Biochemist: The target is ClpS, the bacterial ATP-dependent Clp protease adapter protein: MSIKDLTIEKTKTRLKEPKKYKVVMYNDDFTPMDFVVYILVNIFRKKHDDATNIMMKVHKEGSAVVGTYSYDIAVTKVEKANFLAKEEGFPFKIKVQEA

The starting nanobody is: QVQLQESGGGLVQAGGSLRLSCAASGRTFSKYVMGWFRQAPGKEREFVAAISRRGILTKYVDSVKGRFTISRDNSKNTVYLEMNSLKPEDTAVYYCGAATPLDWNKPLPEYYDYWGQGTQVTVSS

This is the structural model for those sequences.
């Protein structure tokens, strides 16, 4: 997207556009892969195949984007995931970042 | 830091059911992954099932999937193994064990820190 395209887009979108935030999951040596899939399916509502693909990417590349959400939704999902990891005793890491 | 005692074993006909219990004493039961292992005569102790601290994760050896269910009640310091559709090859001494959550991916006896004395399950044909 060129700077001109951004200027035109900005002019056309004087209406409010909600900011989006990405959720990034990080690899570690101890958090079980089945816990990662559980989080992706049950908190982030991924289909099992998509959850498995994201989990494999985290394992192979060190991190992966789980999804993109409004701020309130991203924070709520990340807080729930971190709480479950703490309750289970896993050193799981997942964070909200600006998209 | 935890002492474990299994119960509920016995003699049952093939196709029957048994429920094993593993009672824990000590203050830290809820900190452990709990597992069931079994040892048949002439064989090594093998993994049967495990359950995470809060029960979010369970896993089973393939030969018992759909027939056995592991569960836990942290308020009673107890883990259970519900065994249905029992087969003669399920005959073994069943042991419960406790491990740290960091060893969840290691379903081998050497990664479990605490063990019960075992309970005999015998399935006749």
């Amino acid at each position: 997207m060129s700077i001109k395209d951004l200027t035109i887009e900005k002019t056309k979108t004087r209406l409010k556009e909600p900011k989006k935030y990405k959720v990034v999951m990080y690899n570690d040596d101890f958090t079980p892969m089945d816990f990662v899939v559980y989080i992706l399916v049950n908190i982030f509502r991924k289909k099992h195949d998509d959850a498995t693909n994201i989990m494999m990417k985290v394992h192979k590349e060190g991190s992966a984007v789980v999804g993109t959400y409004s701020y309130d939704i991203a924070v709520t999902k990340v807080e729930k995931a971190n709480f479950l990891a703490k309750e289970e005793g896993f050193p799981f890491k997942i964070k909200v970042q600006e998209a | 830091q935890v002492q474990l005692q299994e119960s509920g074993g016995g003699l049952v006909q093939a196709g029957g059911s048994l429920r094993l219990s593993c009672a824990a004493s000590g203050r830290t039961f809820s900190k452990y992954v709990m597992g069931w292992f079994r040892q048949a005569p002439g064989k090594e102790r093998e993994f049967v099932a495990a359950i995470s601290r809060r029960g979010i994760l369970t896993k089973y050896v393939d030969s018992v999937k759909g027939r056995f269910t592991i569960s836990r009640d942290n308020s009673k310091n107890t883990v259970y193994l519900e065994m249905n559709s029992l087969k003669p090859e399920d005959t073994a001494v069943y042991y419960c064990g406790a491990a740290t959550p960091l060893d969840w991916n290691k379903p081998l006896p050497e990664y479990y820190d605490y063990w019960g004395q075992g309970t005999q399950v015998t399935v006749s044909s």

Structural biologist: All the structures are predicted, and every verdict on binding is computed from their interfaces rather than measured.

Biochemist: Numbering sequentially along each chain, what does N105I do in the nanobody's CDR3?

Structural biologist: It is predicted to bind more weakly than the starting design, which remains our baseline. N105 rests against the target's P32, whereas isoleucine finds no lasting partner. Nearby, the binder's P101 loses target G89 and F90, and its L102 loses target F30, suggesting that the substitution unsettles the loop.

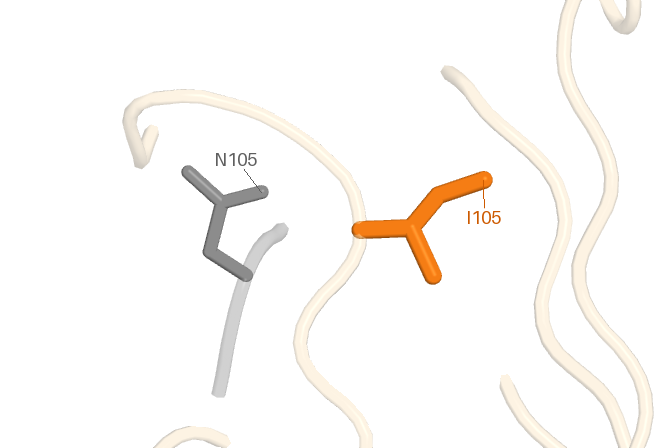
N105I, with the old binder laid onto the new pose and no target residue near enough to draw; close-ups show old side chains in gray, new ones in orange and target residues in blue. Each close-up shows one of several predicted models, with close polar atoms joined by dashes; only those that persist from model to model count as bonds in the text.

Biochemist: What about L57Y, in CDR2?

Structural biologist: That is expected to reduce affinity sharply. The binder's L57 nestles among target P32, D34, F35 and F90, a largely hydrophobic patch well suited to leucine. The mutant has no reliable docking arrangement, so I can only infer that tyrosine's rigid ring is the wrong shape.

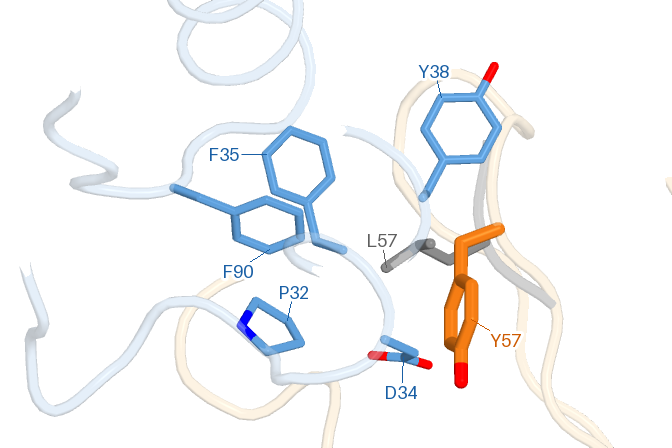
L57Y laid onto the earlier design's pose, with target P32, D34, F35, Y38 and F90.

Biochemist: And I56L, next door?

Structural biologist: Predicted affinity is essentially unchanged, so the baseline keeps isoleucine. Both side chains lie against Y38, L84 and E88 on the target's helices, and both residues hydrogen-bond to E88 through their backbone. Leucine also reaches target F35, without apparent benefit. This site seems to accept either aliphatic shape.

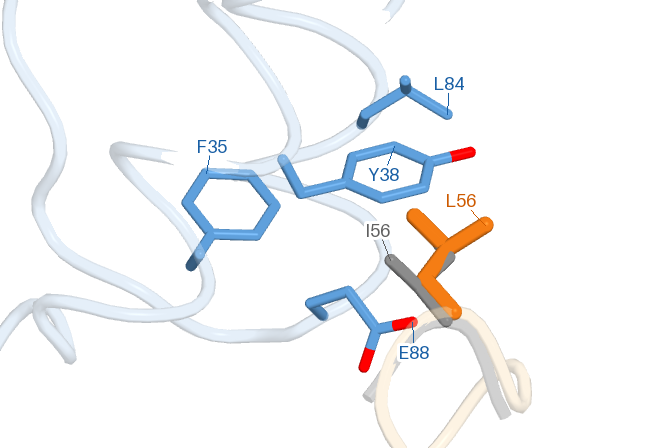
I56L with target F35, Y38, L84 and E88.

Biochemist: Back in CDR3, how does N105M fare?

Structural biologist: This mutant is predicted to bind much more weakly. Asparagine sits beside target P32, but with methionine the complex cannot be modelled with confidence. A second hydrophobic replacement has lost ground here, which hints that the polar amide matters.

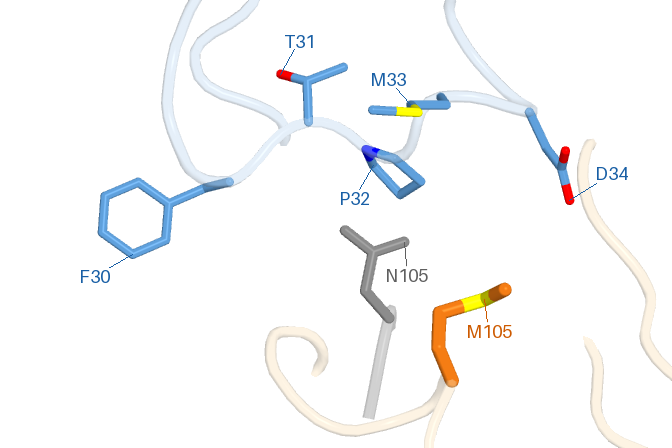
N105M with target F30, T31, P32, M33 and D34.

Biochemist: What happens with a smaller residue in CDR2, L57T?

Structural biologist: Expected affinity drops steeply, and no dependable binding mode emerges. Threonine is shorter and more polar, and probably cannot span target P32, D34, F35 and F90 as leucine does. Together with tyrosine, it suggests that the patch needs a close fit.

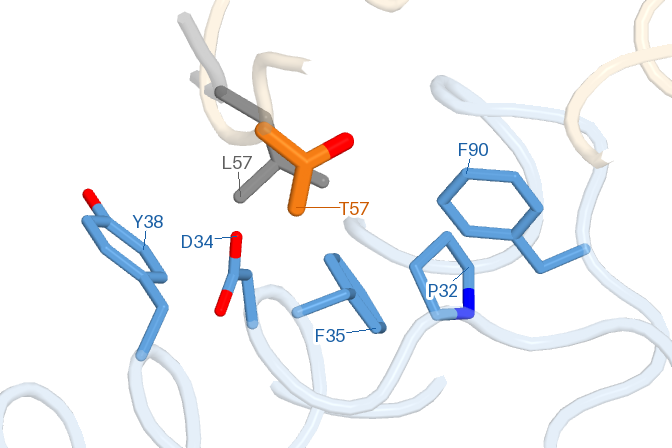
L57T with target P32, D34, F35, Y38 and F90.

Biochemist: How about S52K, also in CDR2?

Structural biologist: It is predicted to bind far more weakly. The binder's S52 hydrogen-bonds to target E88. Lysine might seem a natural partner for glutamate, yet the mutant's placement is uncertain. A long, charged chain presumably cannot stand in for a compact hydroxyl at close range.

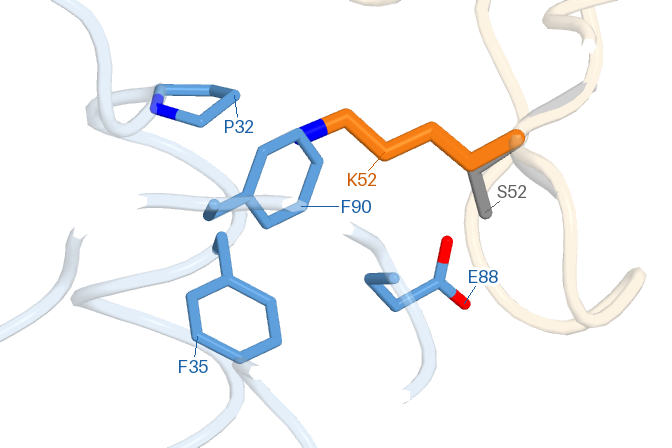
S52K laid onto the earlier design's pose, with target P32, F35, E88 and F90.

Biochemist: Suppose both neighbouring CDR2 arginines change, in R53N/R54Y?

Structural biologist: The pair is expected to reduce affinity greatly. In the baseline, both arginines touch target E88 and hydrogen-bond to it through their backbones, while R54 also lies along target E87 and forms a salt bridge with it. The mutant yields no trustworthy pose. It removes two positive charges beside an acidic surface, but this comparison cannot apportion the blame.

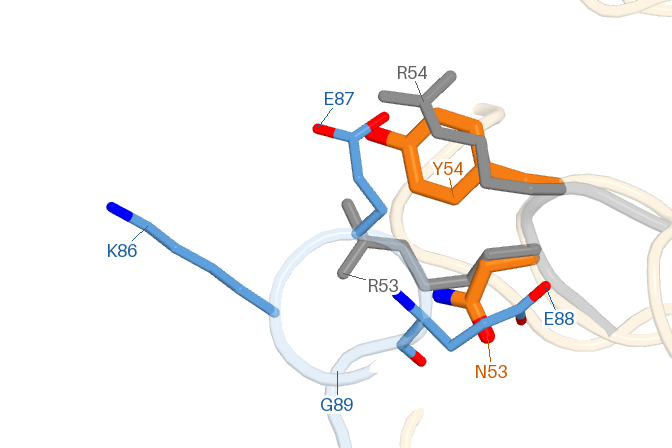
R53N/R54Y laid onto the earlier design's pose, with target K86, E87, E88 and G89.

Biochemist: And removing the serine side chain, with S52G?

Structural biologist: Again the prediction is much weaker binding, with no convincing placement on the target. Glycine has no hydroxyl to offer target E88 and may also loosen CDR2. Since both a longer side chain and none at all fare badly, serine's size and hydrogen bond probably matter together.

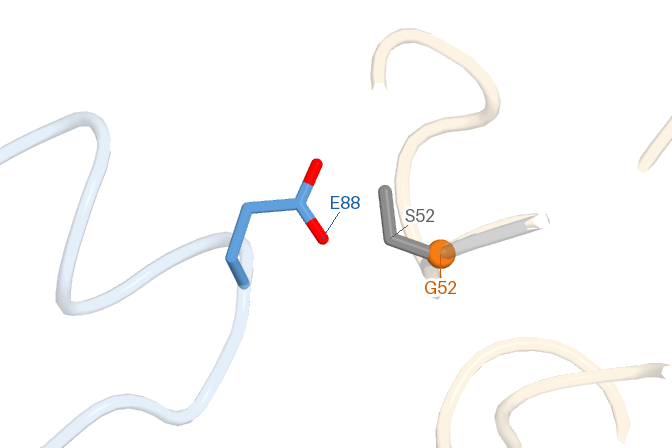
S52G laid onto the earlier design's pose, with target E88.

Biochemist: What does A99G do, near the start of CDR3?

Structural biologist: It is expected to enhance affinity, and this mutant becomes the baseline. Neither alanine nor glycine makes steady contact with ClpS, but the binder's P101 now reaches target E88. The effect looks indirect: losing the methyl group, or gaining backbone freedom, may let the loop settle more snugly.

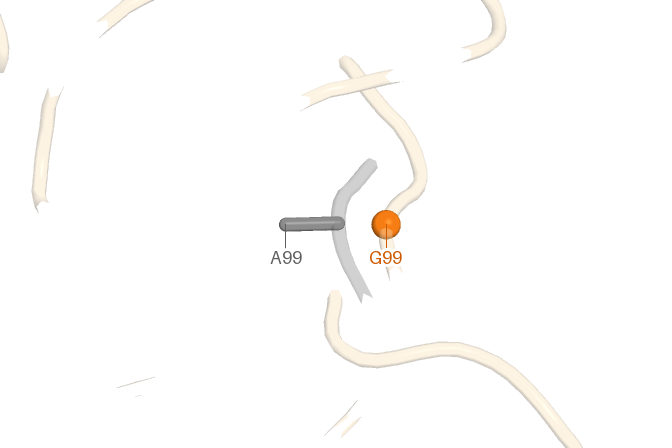
A99G, with no target residue close enough to be drawn.

Biochemist: On that background, what about R53N alone?

Structural biologist: It is predicted to bind much more weakly. In this baseline, R53 hydrogen-bonds to the backbone of target E87 as well as engaging E88. Asparagine keeps the E88 contacts and adds a bond to that residue's backbone, but misses E87, and the binder's P101 loses E88. Arginine's reach or positive charge may matter beside these glutamates.

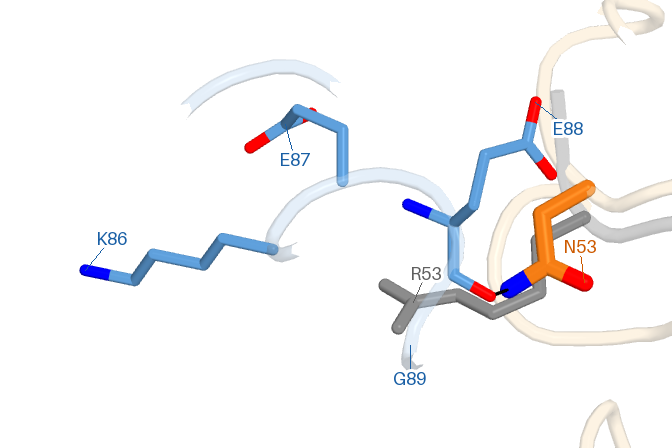
R53N with target K86, E87, E88 and G89.

Biochemist: And R54I, at the other arginine?

Structural biologist: This one is predicted to bind more tightly, so it joins A99G in the baseline. The salt bridge to target E87 disappears, but isoleucine still leans on target E87 and E88 and keeps the backbone hydrogen bond to E88. The salt bridge is evidently dispensable in the model. Perhaps a compact hydrophobic group covers the glutamates' carbon stems with less cost in flexibility.

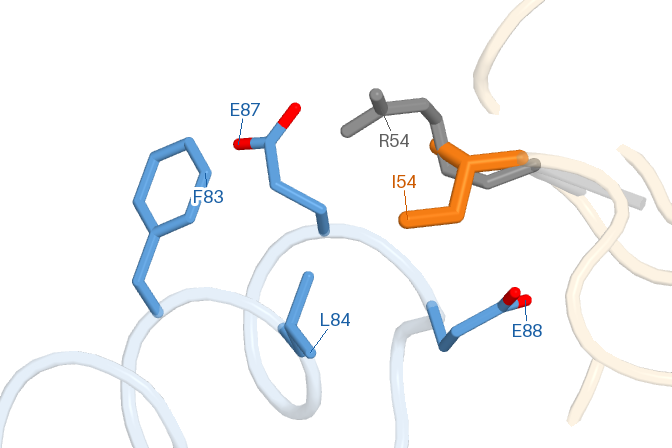
R54I with target F83, L84, E87 and E88.

Biochemist: What comes of changing CDR2 and CDR3 together, with L57I/N105S?

Structural biologist: That combination is expected to reduce affinity substantially. I57 retains target D34, F35 and F90 but loses leucine's contact with P32, and S105 gives up asparagine's now faint touch on the same proline. Elsewhere, the binder's R53 loses its bond to target E87, and its P101 loses target E88 and G89. Either substitution could be responsible.

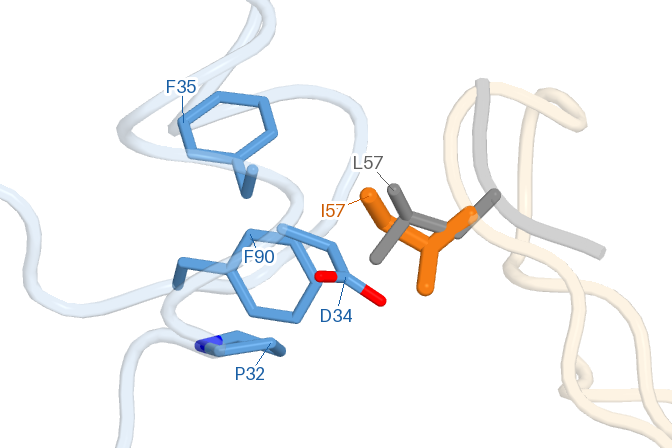
L57I from the double mutant, with target P32, D34, F35 and F90.

Biochemist: How does G55F/I56R fare in CDR2?

Structural biologist: Predicted binding is far weaker, and the docking becomes unreliable. In the baseline, G55 only grazes target E88, while I56 fits against target F35, Y38, L84 and E88. Phenylalanine could strain a turn that suits glycine, and arginine brings charge to a mostly hydrophobic site, but their effects cannot be separated.

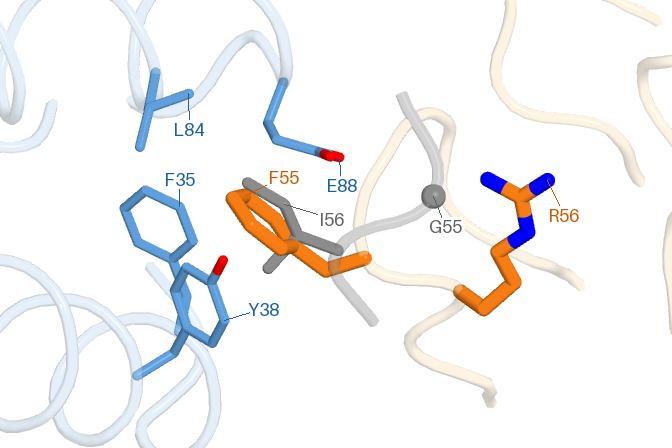
G55F/I56R with target F35, Y38, L84 and E88.

Biochemist: What does N105S do by itself?

Structural biologist: It is expected to reduce affinity, though less severely than L57I/N105S, implying that L57I adds its own penalty. The light contact with target P32 goes, as do the binder's R53 bond to target E87 and its P101 contacts with target E88 and G89. Even a small polar replacement falls short, so asparagine may specifically support the shape of CDR3.

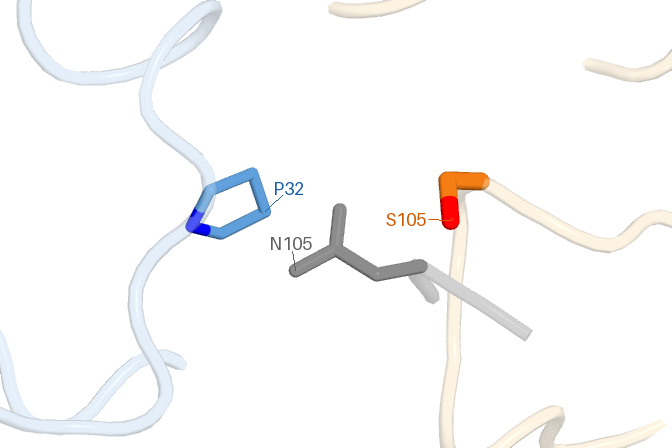
N105S with target P32.

Biochemist: And the conservative K106R, one step along CDR3?

Structural biologist: It is predicted to bind about as tightly as the baseline, which keeps lysine. Neither side chain engages the target consistently, and both are positively charged, so a neutral result makes sense.

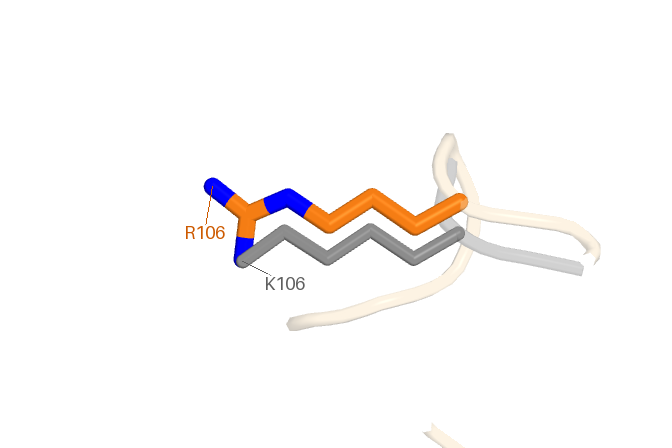
K106R, with no target residue close enough to be drawn.

Biochemist: What about M34I/D103N, in the nanobody's CDR1 and CDR3?

Structural biologist: The pair is expected to enhance affinity, and both substitutions enter the baseline. Neither position holds a steady target contact before or after, and the binder's R53 actually loses its bond to the backbone of target E87, so the contacts don't explain the gain. Isoleucine might alter the nanobody's internal packing, and asparagine removes a negative charge from a binder facing acidic residues, but neither can be credited individually.

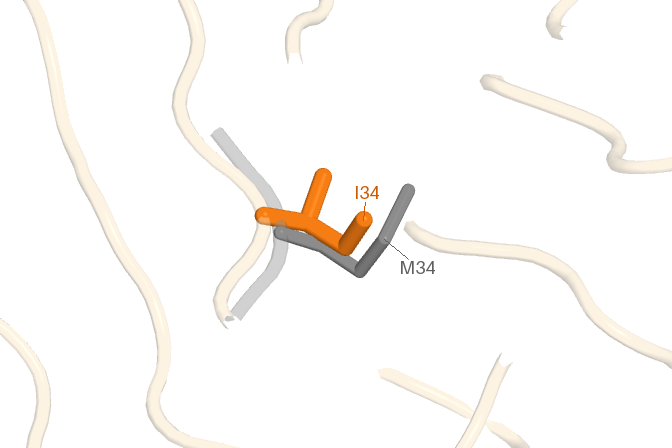
M34I from the double mutant, with no target residue close enough to be drawn.

Biochemist: Which design comes out best overall?

Structural biologist: The one carrying M34I/R54I/A99G/D103N. It has a confidently modelled interface and is predicted to bind much more tightly than the starting nanobody. Its sequence is: QVQLQESGGGLVQAGGSLRLSCAASGRTFSKYVIGWFRQAPGKEREFVAAISRIGILTKYVDSVKGRFTISRDNSKNTVYLEMNSLKPEDTAVYYCGAGTPLNWNKPLPEYYDYWGQGTQVTVSS

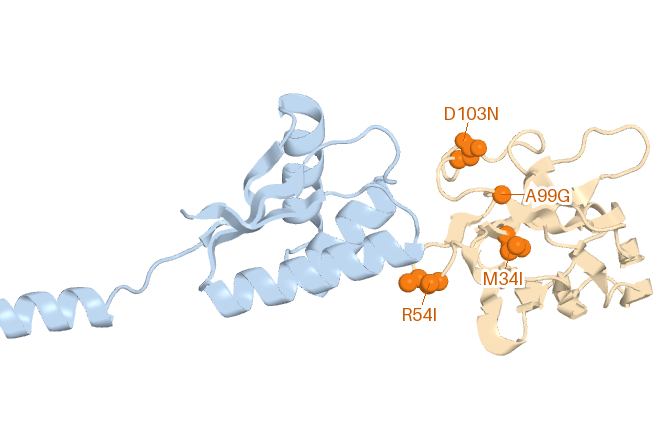
The whole final complex, with the target in pale blue, the binder in pale orange and the side chains that differ from the start as orange spheres.

Biochemist: So what does this target want from a binder?

Structural biologist: The predictions favor a CDR2 that closely surrounds target E88. The binder's S52 offers it a small hydroxyl, and the backbones of R53 and I56 add hydrogen bonds. Position 53 does better with arginine than asparagine, whereas 54 prefers isoleucine to an arginine that forms a salt bridge.

They also favor well-fitted aliphatic side chains on the adjoining hydrophobic surface: isoleucine or leucine at binder position 56, against target F35, Y38 and L84, and specifically leucine at 57, against target P32, D34, F35 and F90.

CDR3 supplies the remaining nonpolar contacts, with P101 on target E88, G89 and F90, L102 on target F30 and P91, and W104 on target P32, although those three binder positions are not varied here. The loop does best with glycine at 99 and asparagine at 105, probably because they help position it, and the M34I/D103N pair is favored without touching the target.

The changes to avoid in the binder are lysine or glycine at 52, asparagine at 53, the bulky, charged G55F/I56R combination, and swapping out L57 or N105, where every replacement examined lowers predicted affinity.